The target was a LuxR C-terminal-related transcriptional regulator from Crossiella equi, possibly just one domain of it.

Target sequence: AEGWPSLTPVETRIATLAAANEPNPTIAERLGLPRRAVEAYLTRILAKLRVESRADLAAVVRRHTGG

Starting nanobody, numbered sequentially along the chain: EVQLVESGGGLVRAGGSLRLSCAASLRTSDYRLVEMGWFRQDPGKEREFVAAIDLDDGTTSYPDSVKGRFTISKDNARNAVYLQMNNLKPEDTAVYYCAVFVSDRYTGAVLQYWGQGTQVTVSS

A model of the two together, with the target as the first chain:
Amino acid sequence: AEGWPSLTPVETRIATLAAANEPNPTIAERLGLPRRAVEAYLTRILAKLRVESRADLAAVVRRHTGG
Amino acid sequence: EVQLVESGGGLVRAGGSLRLSCAASLRTSDYRLVEMGWFRQDPGKEREFVAAIDLDDGTTSYPDSVKGRFTISKDNARNAVYLQMNNLKPEDTAVYYCAVFVSDRYTGAVLQYWGQGTQVTVSS
Repeated sequence: AEGWPSLTPVETRIATLAAANEPNPTIAERLGLPRRAVEAYLTRILAKLRVESRADLAAVVRRHTGG
Repeated sequence: EVQLVESGGGLVRAGGSLRLSCAASLRTSDYRLVEMGWFRQDPGKEREFVAAIDLDDGTTSYPDSVKGRFTISKDNARNAVYLQMNNLKPEDTAVYYCAVFVSDRYTGAVLQYWGQGTQVTVSS
């Protein structure tokens, strides 16, 4: 599937934290990931959701999480 | 275009040691290597972070499950990293994947590439 259902569980967690404006280093620390991993996940998340920015990402996340 | 060469896996008894290697080759000048490391995976589960090293400043990262037993090191001249795994336990049995993070020099986006994986089996 494309779009929101295509996100893996870790991608969904990262998308949600990024939409809440958590900085990438904070996300990495919370999830126990190397710092560049969060950046790489965000690149994939934006591509899967067909959005170009974190602001656009936040709108998509709100639509799917009710928030 | 990133190519990875992994080696060093195998079968070892509990308490033993293994050393994994991963070398990266960039096929484009558009990318810069920024971080390398290892993840591992049991069948049916998500890949679990194991170790990483920042290629600019040498900062290393490990989860608690391997801290004190595993050591990652780099060789910048060869674009290679090594994972020394000591005091291995049966729960360390997994396929170990080299992970490479590059920065696109023009956009700044970070991309991740995976190796083929190497089996590590720790018998009791």

Every structure and every verdict on binding here came from computation, and none from measurement.

## Design 1: Val110 to Trp

We begin in the binder's CDR3, where changing Val110 to Trp made predicted affinity fall sharply. The valine had rested against the target's Glu39 and Ala40, with its backbone hydrogen-bonded to the target's Thr43. With tryptophan, no reliable complex emerged. The indole was probably too large for a spot so close to the target's helix, and the starting nanobody remained our template.

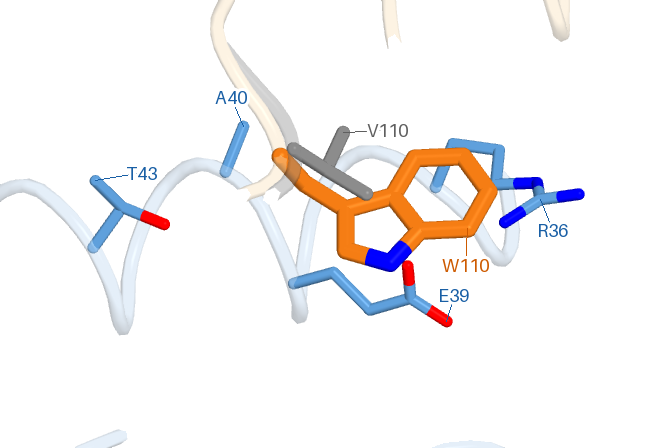
Val110 to Trp, laid onto the template's pose beside target Arg36, Glu39, Ala40 and Thr43, with the old side chain gray, the new one orange and target residues blue. Only one of the repeated predictions is pictured each time, with dashes for its possible hydrogen bonds; a bond that most other predictions lack is treated as absent in the text.

## Design 2: Phe101 to Val

Also in CDR3, Phe101 to Val came out far behind in the prediction. The ring had spread across the target's Pro34, Arg36, Ala37 and Ala40, and without it the binder's placement became uncertain. Valine is hydrophobic too, but presumably could not cover that much surface.

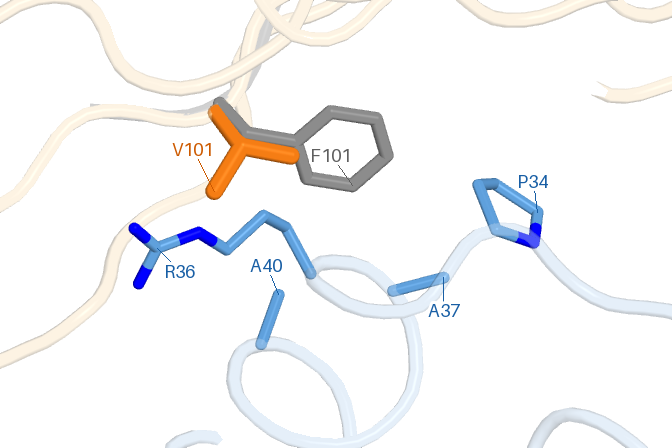
Phe101 to Val, overlaid on the template's pose with target Pro34, Arg36, Ala37 and Ala40.

## Design 3: Phe101 to Met

Phe101 to Met was predicted to be severely damaging. Methionine has more reach than valine, yet it too gave no dependable pose. That suggested the target patch from Pro34 to Ala40 needed something a flexible chain lacks, perhaps a broad, rigid face.

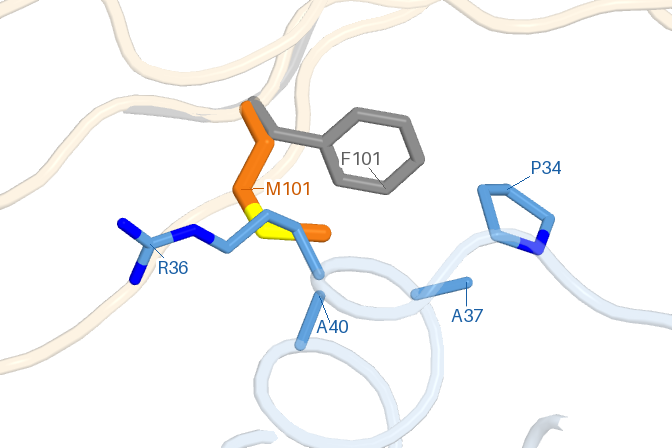
Phe101 to Met, superimposed on the template's pose near target Pro34, Arg36, Ala37 and Ala40.

## Design 4: Gln112 to Val

Further along CDR3, Gln112 to Val raised predicted affinity. The glutamine had hydrogen-bonded to the target's Arg44, whereas the valine settled against the target's Ala40. Why might that trade pay? An exposed hydrogen bond competes with water and often earns little, while covering an alanine's methyl group buries nonpolar surface. This design became the template.

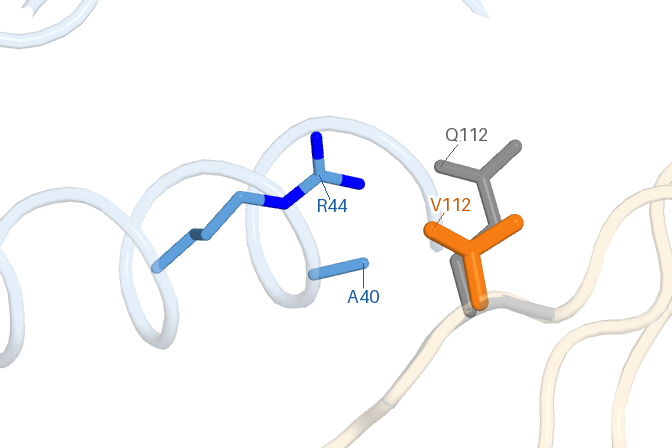
Gln112 to Val, with target Ala40 and Arg44.

## Design 5: Leu111 to Gly

Next door, Leu111 to Gly was expected to give a much weaker binder. The leucine had only grazed the target's Ala40 and Thr43, and glycine still brushed Ala40, so the contacts hardly explained the loss. Possibly the leucine supported the shape of CDR3, which glycine would leave floppier.

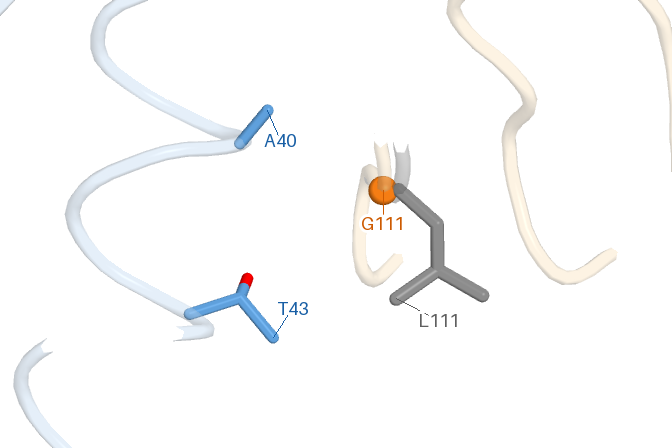
Leu111 to Gly, beside target Ala40 and Thr43.

## Design 6: Val112 to Trp

With Val112 to Trp, predicted affinity dropped steeply. The tryptophan kept the contact with the target's Ala40 and reached its Tyr41 and Arg44 as well. In the binder's framework, Phe49 picked up the target's Gly32, but Glu46 lost a hydrogen bond to the backbone of target Val10. The bulky ring may have nudged the whole nanobody out of register, so touching more of the target was no guarantee of a better fit. Valine stayed.

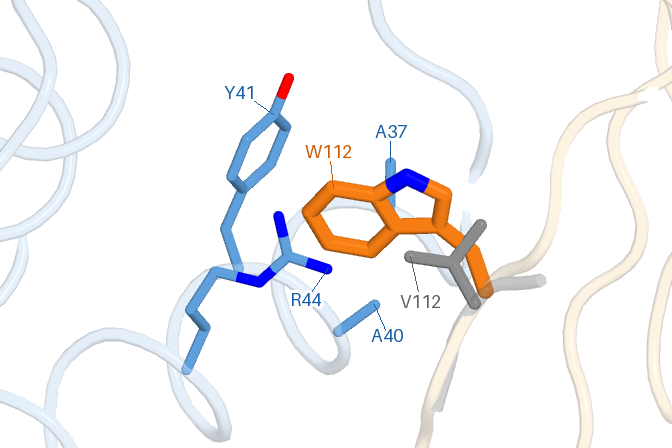
Val112 to Trp, among target Ala37, Ala40, Tyr41 and Arg44.

## Design 7: Asp56 to Ser

Over in CDR2, Asp56 to Ser was predicted to be tolerated, with essentially no change. Neither side chain made lasting contact with the target, which probably explained why removing the charge mattered so little. The template kept its aspartate.

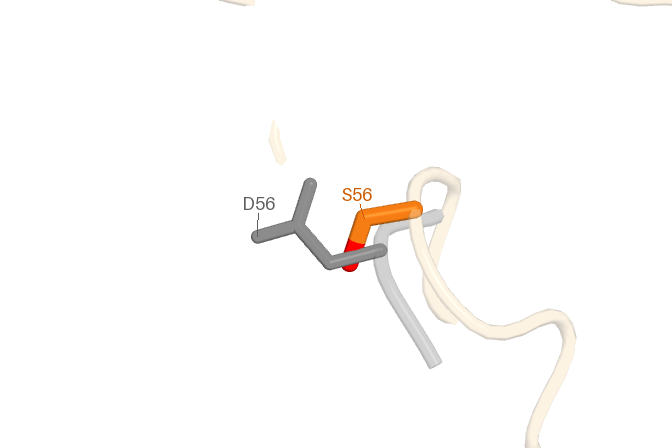
Asp56 to Ser, with no target residue near enough to be drawn.

## Design 8: Val110 to His

Back in CDR3, Val110 to His finished well behind the template in the prediction. Where valine had fitted against the target's Glu39 and Ala40, histidine left no trustworthy binding mode. You might picture an imidazole pairing with that glutamate, but a polar ring apparently could not stand in for compact packing.

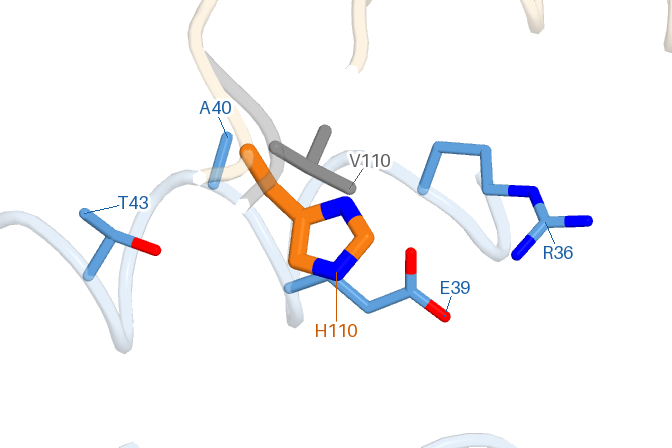
Val110 to His, near target Arg36, Glu39, Ala40 and Thr43.

## Design 9: Val34 to Arg

In CDR1, Val34 to Arg was expected to yield a weaker binder. Like the valine, the arginine leaned on the target's Arg36, but it brought positive charge up against positive charge. The binder's Arg32 moved away from Arg36, its Glu35 lost a hydrogen bond to that residue's backbone, and its Phe39 came off the target's Pro34. Repulsion, added bulk or both had likely disturbed the neighborhood.

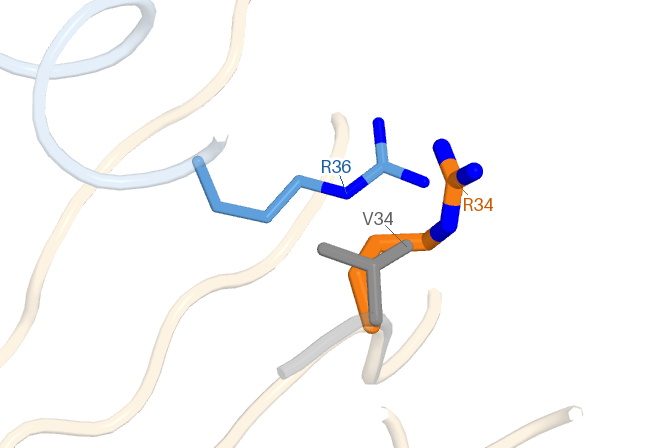
Val34 to Arg, next to target Arg36.

## Design 10: Ala109 to Gly

The CDR3 substitution Ala109 to Gly was predicted to do heavy damage. Both residues made only glancing contact with the target's Thr43, so the contacts offered no explanation. As at position 111, a glycine may have loosened the backbone that presented the binder's Val110.

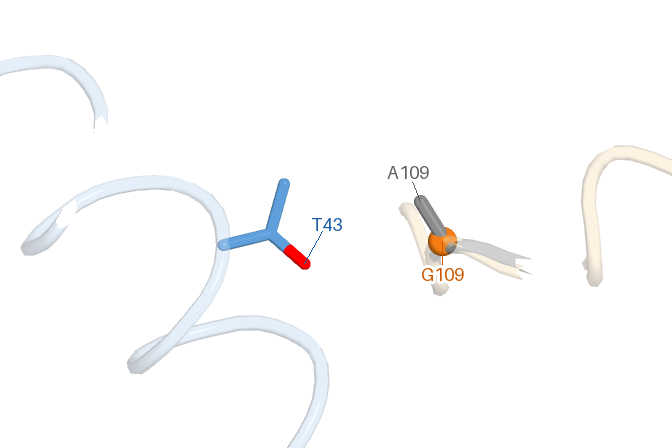
Ala109 to Gly, alongside target Thr43.

## Design 11: Val110 to Leu

Val110 to Leu sent predicted affinity a long way down. Valine's fit against the target's Glu39, Ala40 and Thr43 gave way to an uncertain pose. Leucine is just as nonpolar, but it is longer and branches one carbon further out, so shape seemed to matter here as well as hydrophobicity.

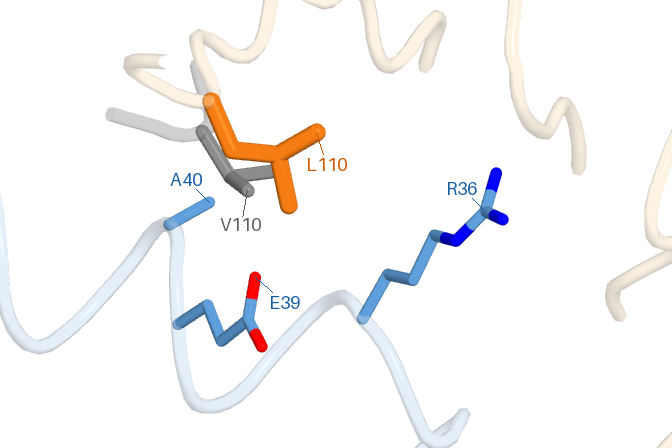
Val110 to Leu, with target Arg36, Glu39 and Ala40.

## Design 12: Asp54 to Tyr

In CDR2, Asp54 to Tyr came out a long way behind in the prediction. In the template, the aspartate formed a salt bridge with the target's Arg35, and the tyrosine merely lay against that arginine. The binder's Arg32 also drew away from the target's Arg36, but any relief from repulsion did not compensate. Negative charge probably suited this basic stretch better than a neutral ring.

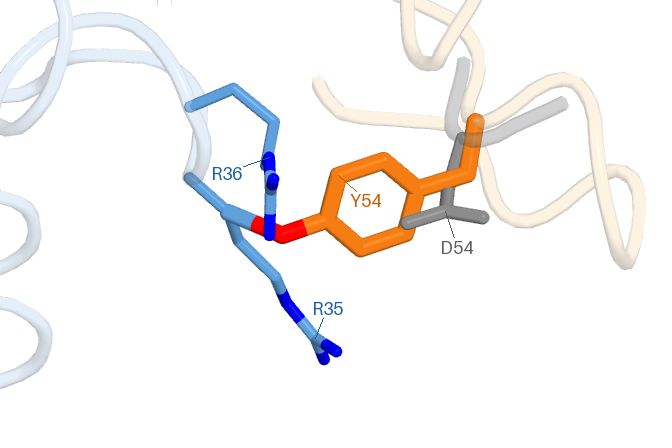
Asp54 to Tyr, by target Arg35 and Arg36.

## Design 13: Val34 to Trp

For Val34 to Trp, in CDR1, the expectation was a far weaker binder. Valine had nestled against the target's Arg36, while tryptophan produced no convincing complex. Since both a charged and a neutral large residue had now lost ground here, limited room looked like a common cause.

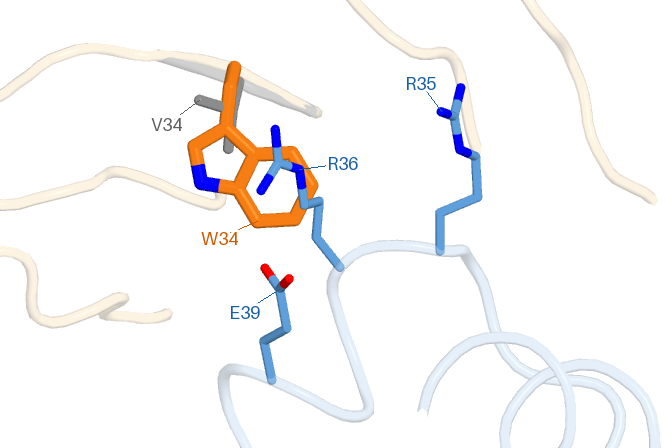
Val34 to Trp, placed on the template's pose with target Arg35, Arg36 and Glu39.

## Design 14: Phe101 to Leu

Changing Phe101 to Leu in CDR3 cut predicted affinity drastically. In this template the ring covered the target's Arg36, Ala37 and Ala40, and with leucine the binder could not be placed reliably. Following valine and methionine, this strengthened the inference that the flat aromatic face itself mattered.

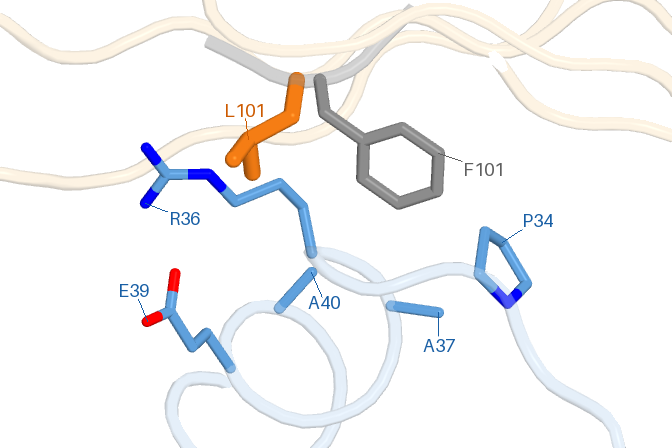
Phe101 to Leu, overlaid on the template's pose among target Pro34, Arg36, Ala37, Glu39 and Ala40.

## Design 15: Ala52 to Trp

Ala52 to Trp, in CDR2, was predicted to be highly damaging. The alanine's methyl group had sat directly against the target's Pro34, in the loop leading into the helix, and the variant had no well-defined pose. Most likely the indole claimed space that the proline needed.

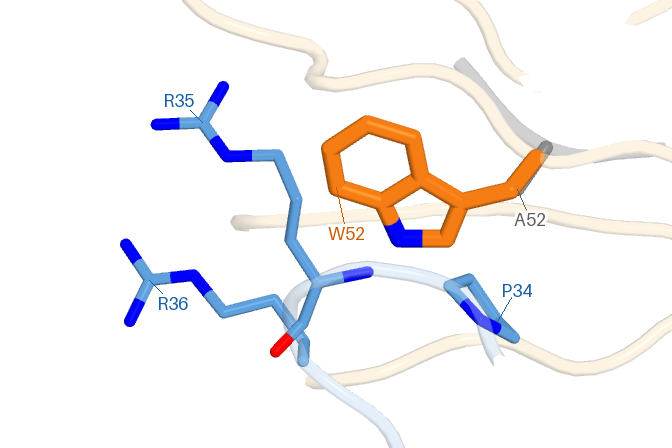
Ala52 to Trp, set on the template's pose near target Pro34, Arg35 and Arg36.

## Design 16: Val110 to Gly

Val110 to Gly trailed the template badly in the prediction. Glycine could in principle keep the backbone hydrogen bond to the target's Thr43, but it had no side chain to lay on Glu39 and Ala40, and no credible pose was found. So this CDR3 position apparently needed filling, even though larger residues had fared poorly.

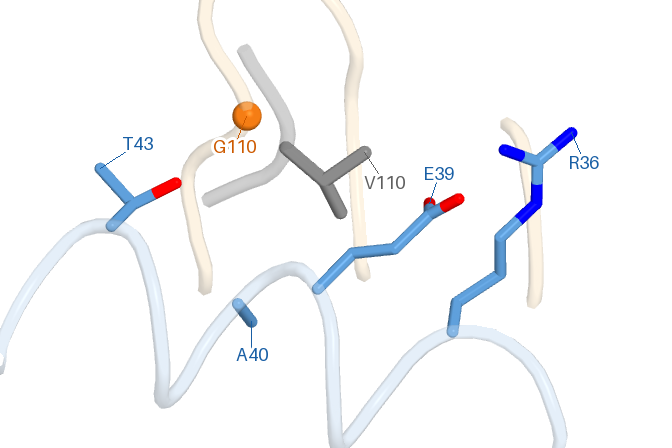
Val110 to Gly, superimposed on the template's pose with target Arg36, Glu39, Ala40 and Thr43.

## Design 17: Val110 to Ile

With Val110 to Ile, predicted affinity fell, though less than for the other substitutions there. Isoleucine preserved the packing on the target's Glu39 and Ala40 and the backbone bond to its Thr43. Further off, the binder's Glu46 lost its hydrogen bond to the backbone of target Val10. Sharing valine's branch at the beta carbon probably saved the local fit, while the extra carbon may have shifted the binder. We kept valine.

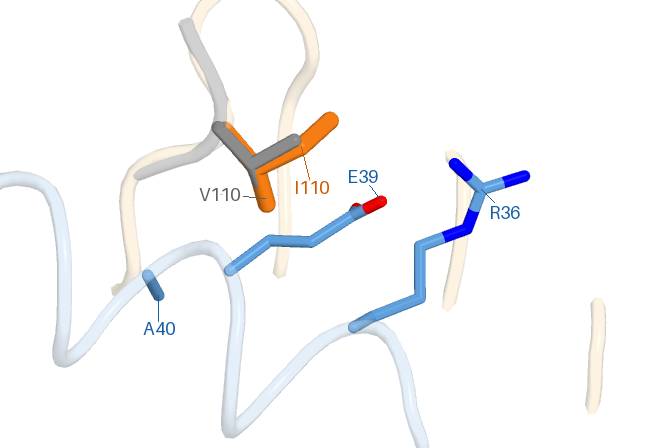
Val110 to Ile, beside target Arg36, Glu39 and Ala40.

## Design 18: Glu35 to Asp

In CDR1, Glu35 to Asp was predicted to be advantageous. The glutamate had lain against the target's Arg36 and hydrogen-bonded to its backbone. Aspartate kept the packing but exchanged that bond for a salt bridge with the same arginine, while the binder's Phe39 lost touch with the target's Pro34. The shorter side chain seemed to put the same charge in a more useful place. This became the template, with Val112 carried along.

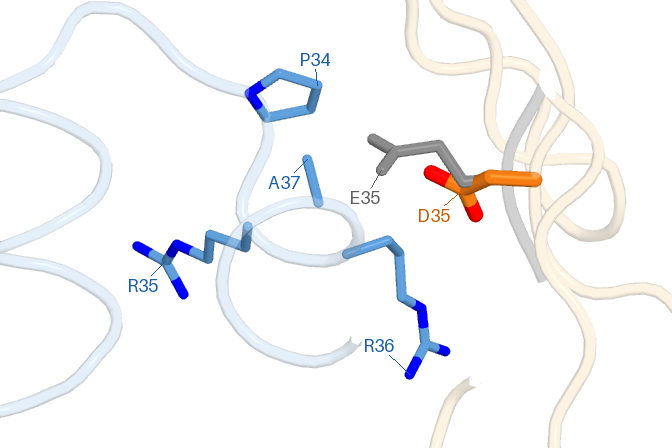
Glu35 to Asp, with target Pro34, Arg35, Arg36 and Ala37.

## Design 19: Phe101 to Glu

Phe101 to Glu was expected to make a considerably weaker binder. The ring's contacts with the target's Arg36, Ala37 and Ala40 were replaced by no clear pose at all. Although an arginine was nearby, glutamate lacked the broad nonpolar face and would probably have pressed a charge against the alanines.

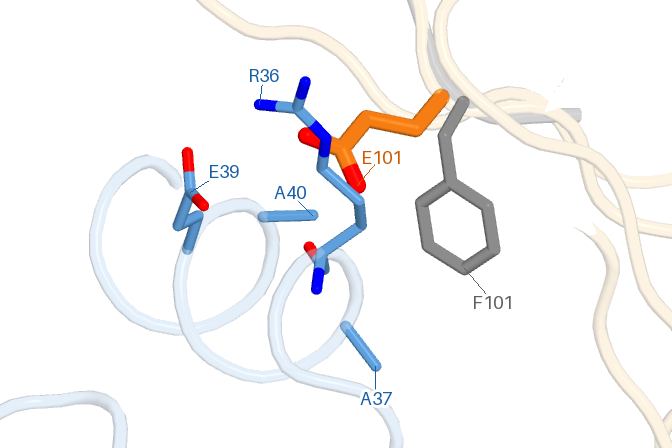
Phe101 to Glu, laid onto the template's pose near target Arg36, Ala37, Glu39 and Ala40.

## What the predictions favored

The best design combined Gln112 to Val with Glu35 to Asp. It came out far ahead of the start in the prediction, although confidence in its modelled interface was only moderate.

Final sequence: EVQLVESGGGLVRAGGSLRLSCAASLRTSDYRLVDMGWFRQDPGKEREFVAAIDLDDGTTSYPDSVKGRFTISKDNARNAVYLQMNNLKPEDTAVYYCAVFVSDRYTGAVLVYWGQGTQVTVSS

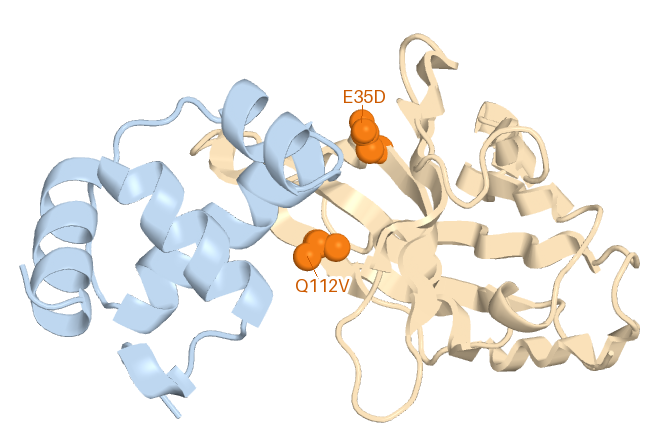
The whole final complex, with the target pale blue, the binder pale orange and the substituted side chains, Asp35 and Val112, as orange spheres.

So what did this target want? Along its helix from Arg36 to Thr43, the predictions favored closely fitted nonpolar side chains from CDR3. The binder's Phe101 covered target Arg36, Ala37 and Ala40, and none of the nonaromatic replacements could substitute for it. Position 110 did best with valine, packed on target Glu39 and Ala40 with its backbone bonded to Thr43. A compact valine at 112, also on Ala40, was preferred to glutamine or tryptophan.

Near the target's arginines, the predictions favored well-placed acids: the binder's Asp35 for Arg36, and its Asp54 for Arg35, although that second bridge was not evident in the final model. Small nonpolar residues suited the close contacts, with binder Val34 on target Arg36 and binder Ala52 on target Pro34.

The framework contributed too, though it was never varied. In the final model, its Phe39 and Phe49 lay on the target's Leu33, Phe49 also met Pro34, and its Glu46 rested on Pro9 and paired with Arg13.

The predictions argued against bulk at binder positions 34, 52, 110 and 112, against arginine at 34 facing the target's Arg36, and against glycine anywhere from 109 to 111, even where the original side chain hardly met the target.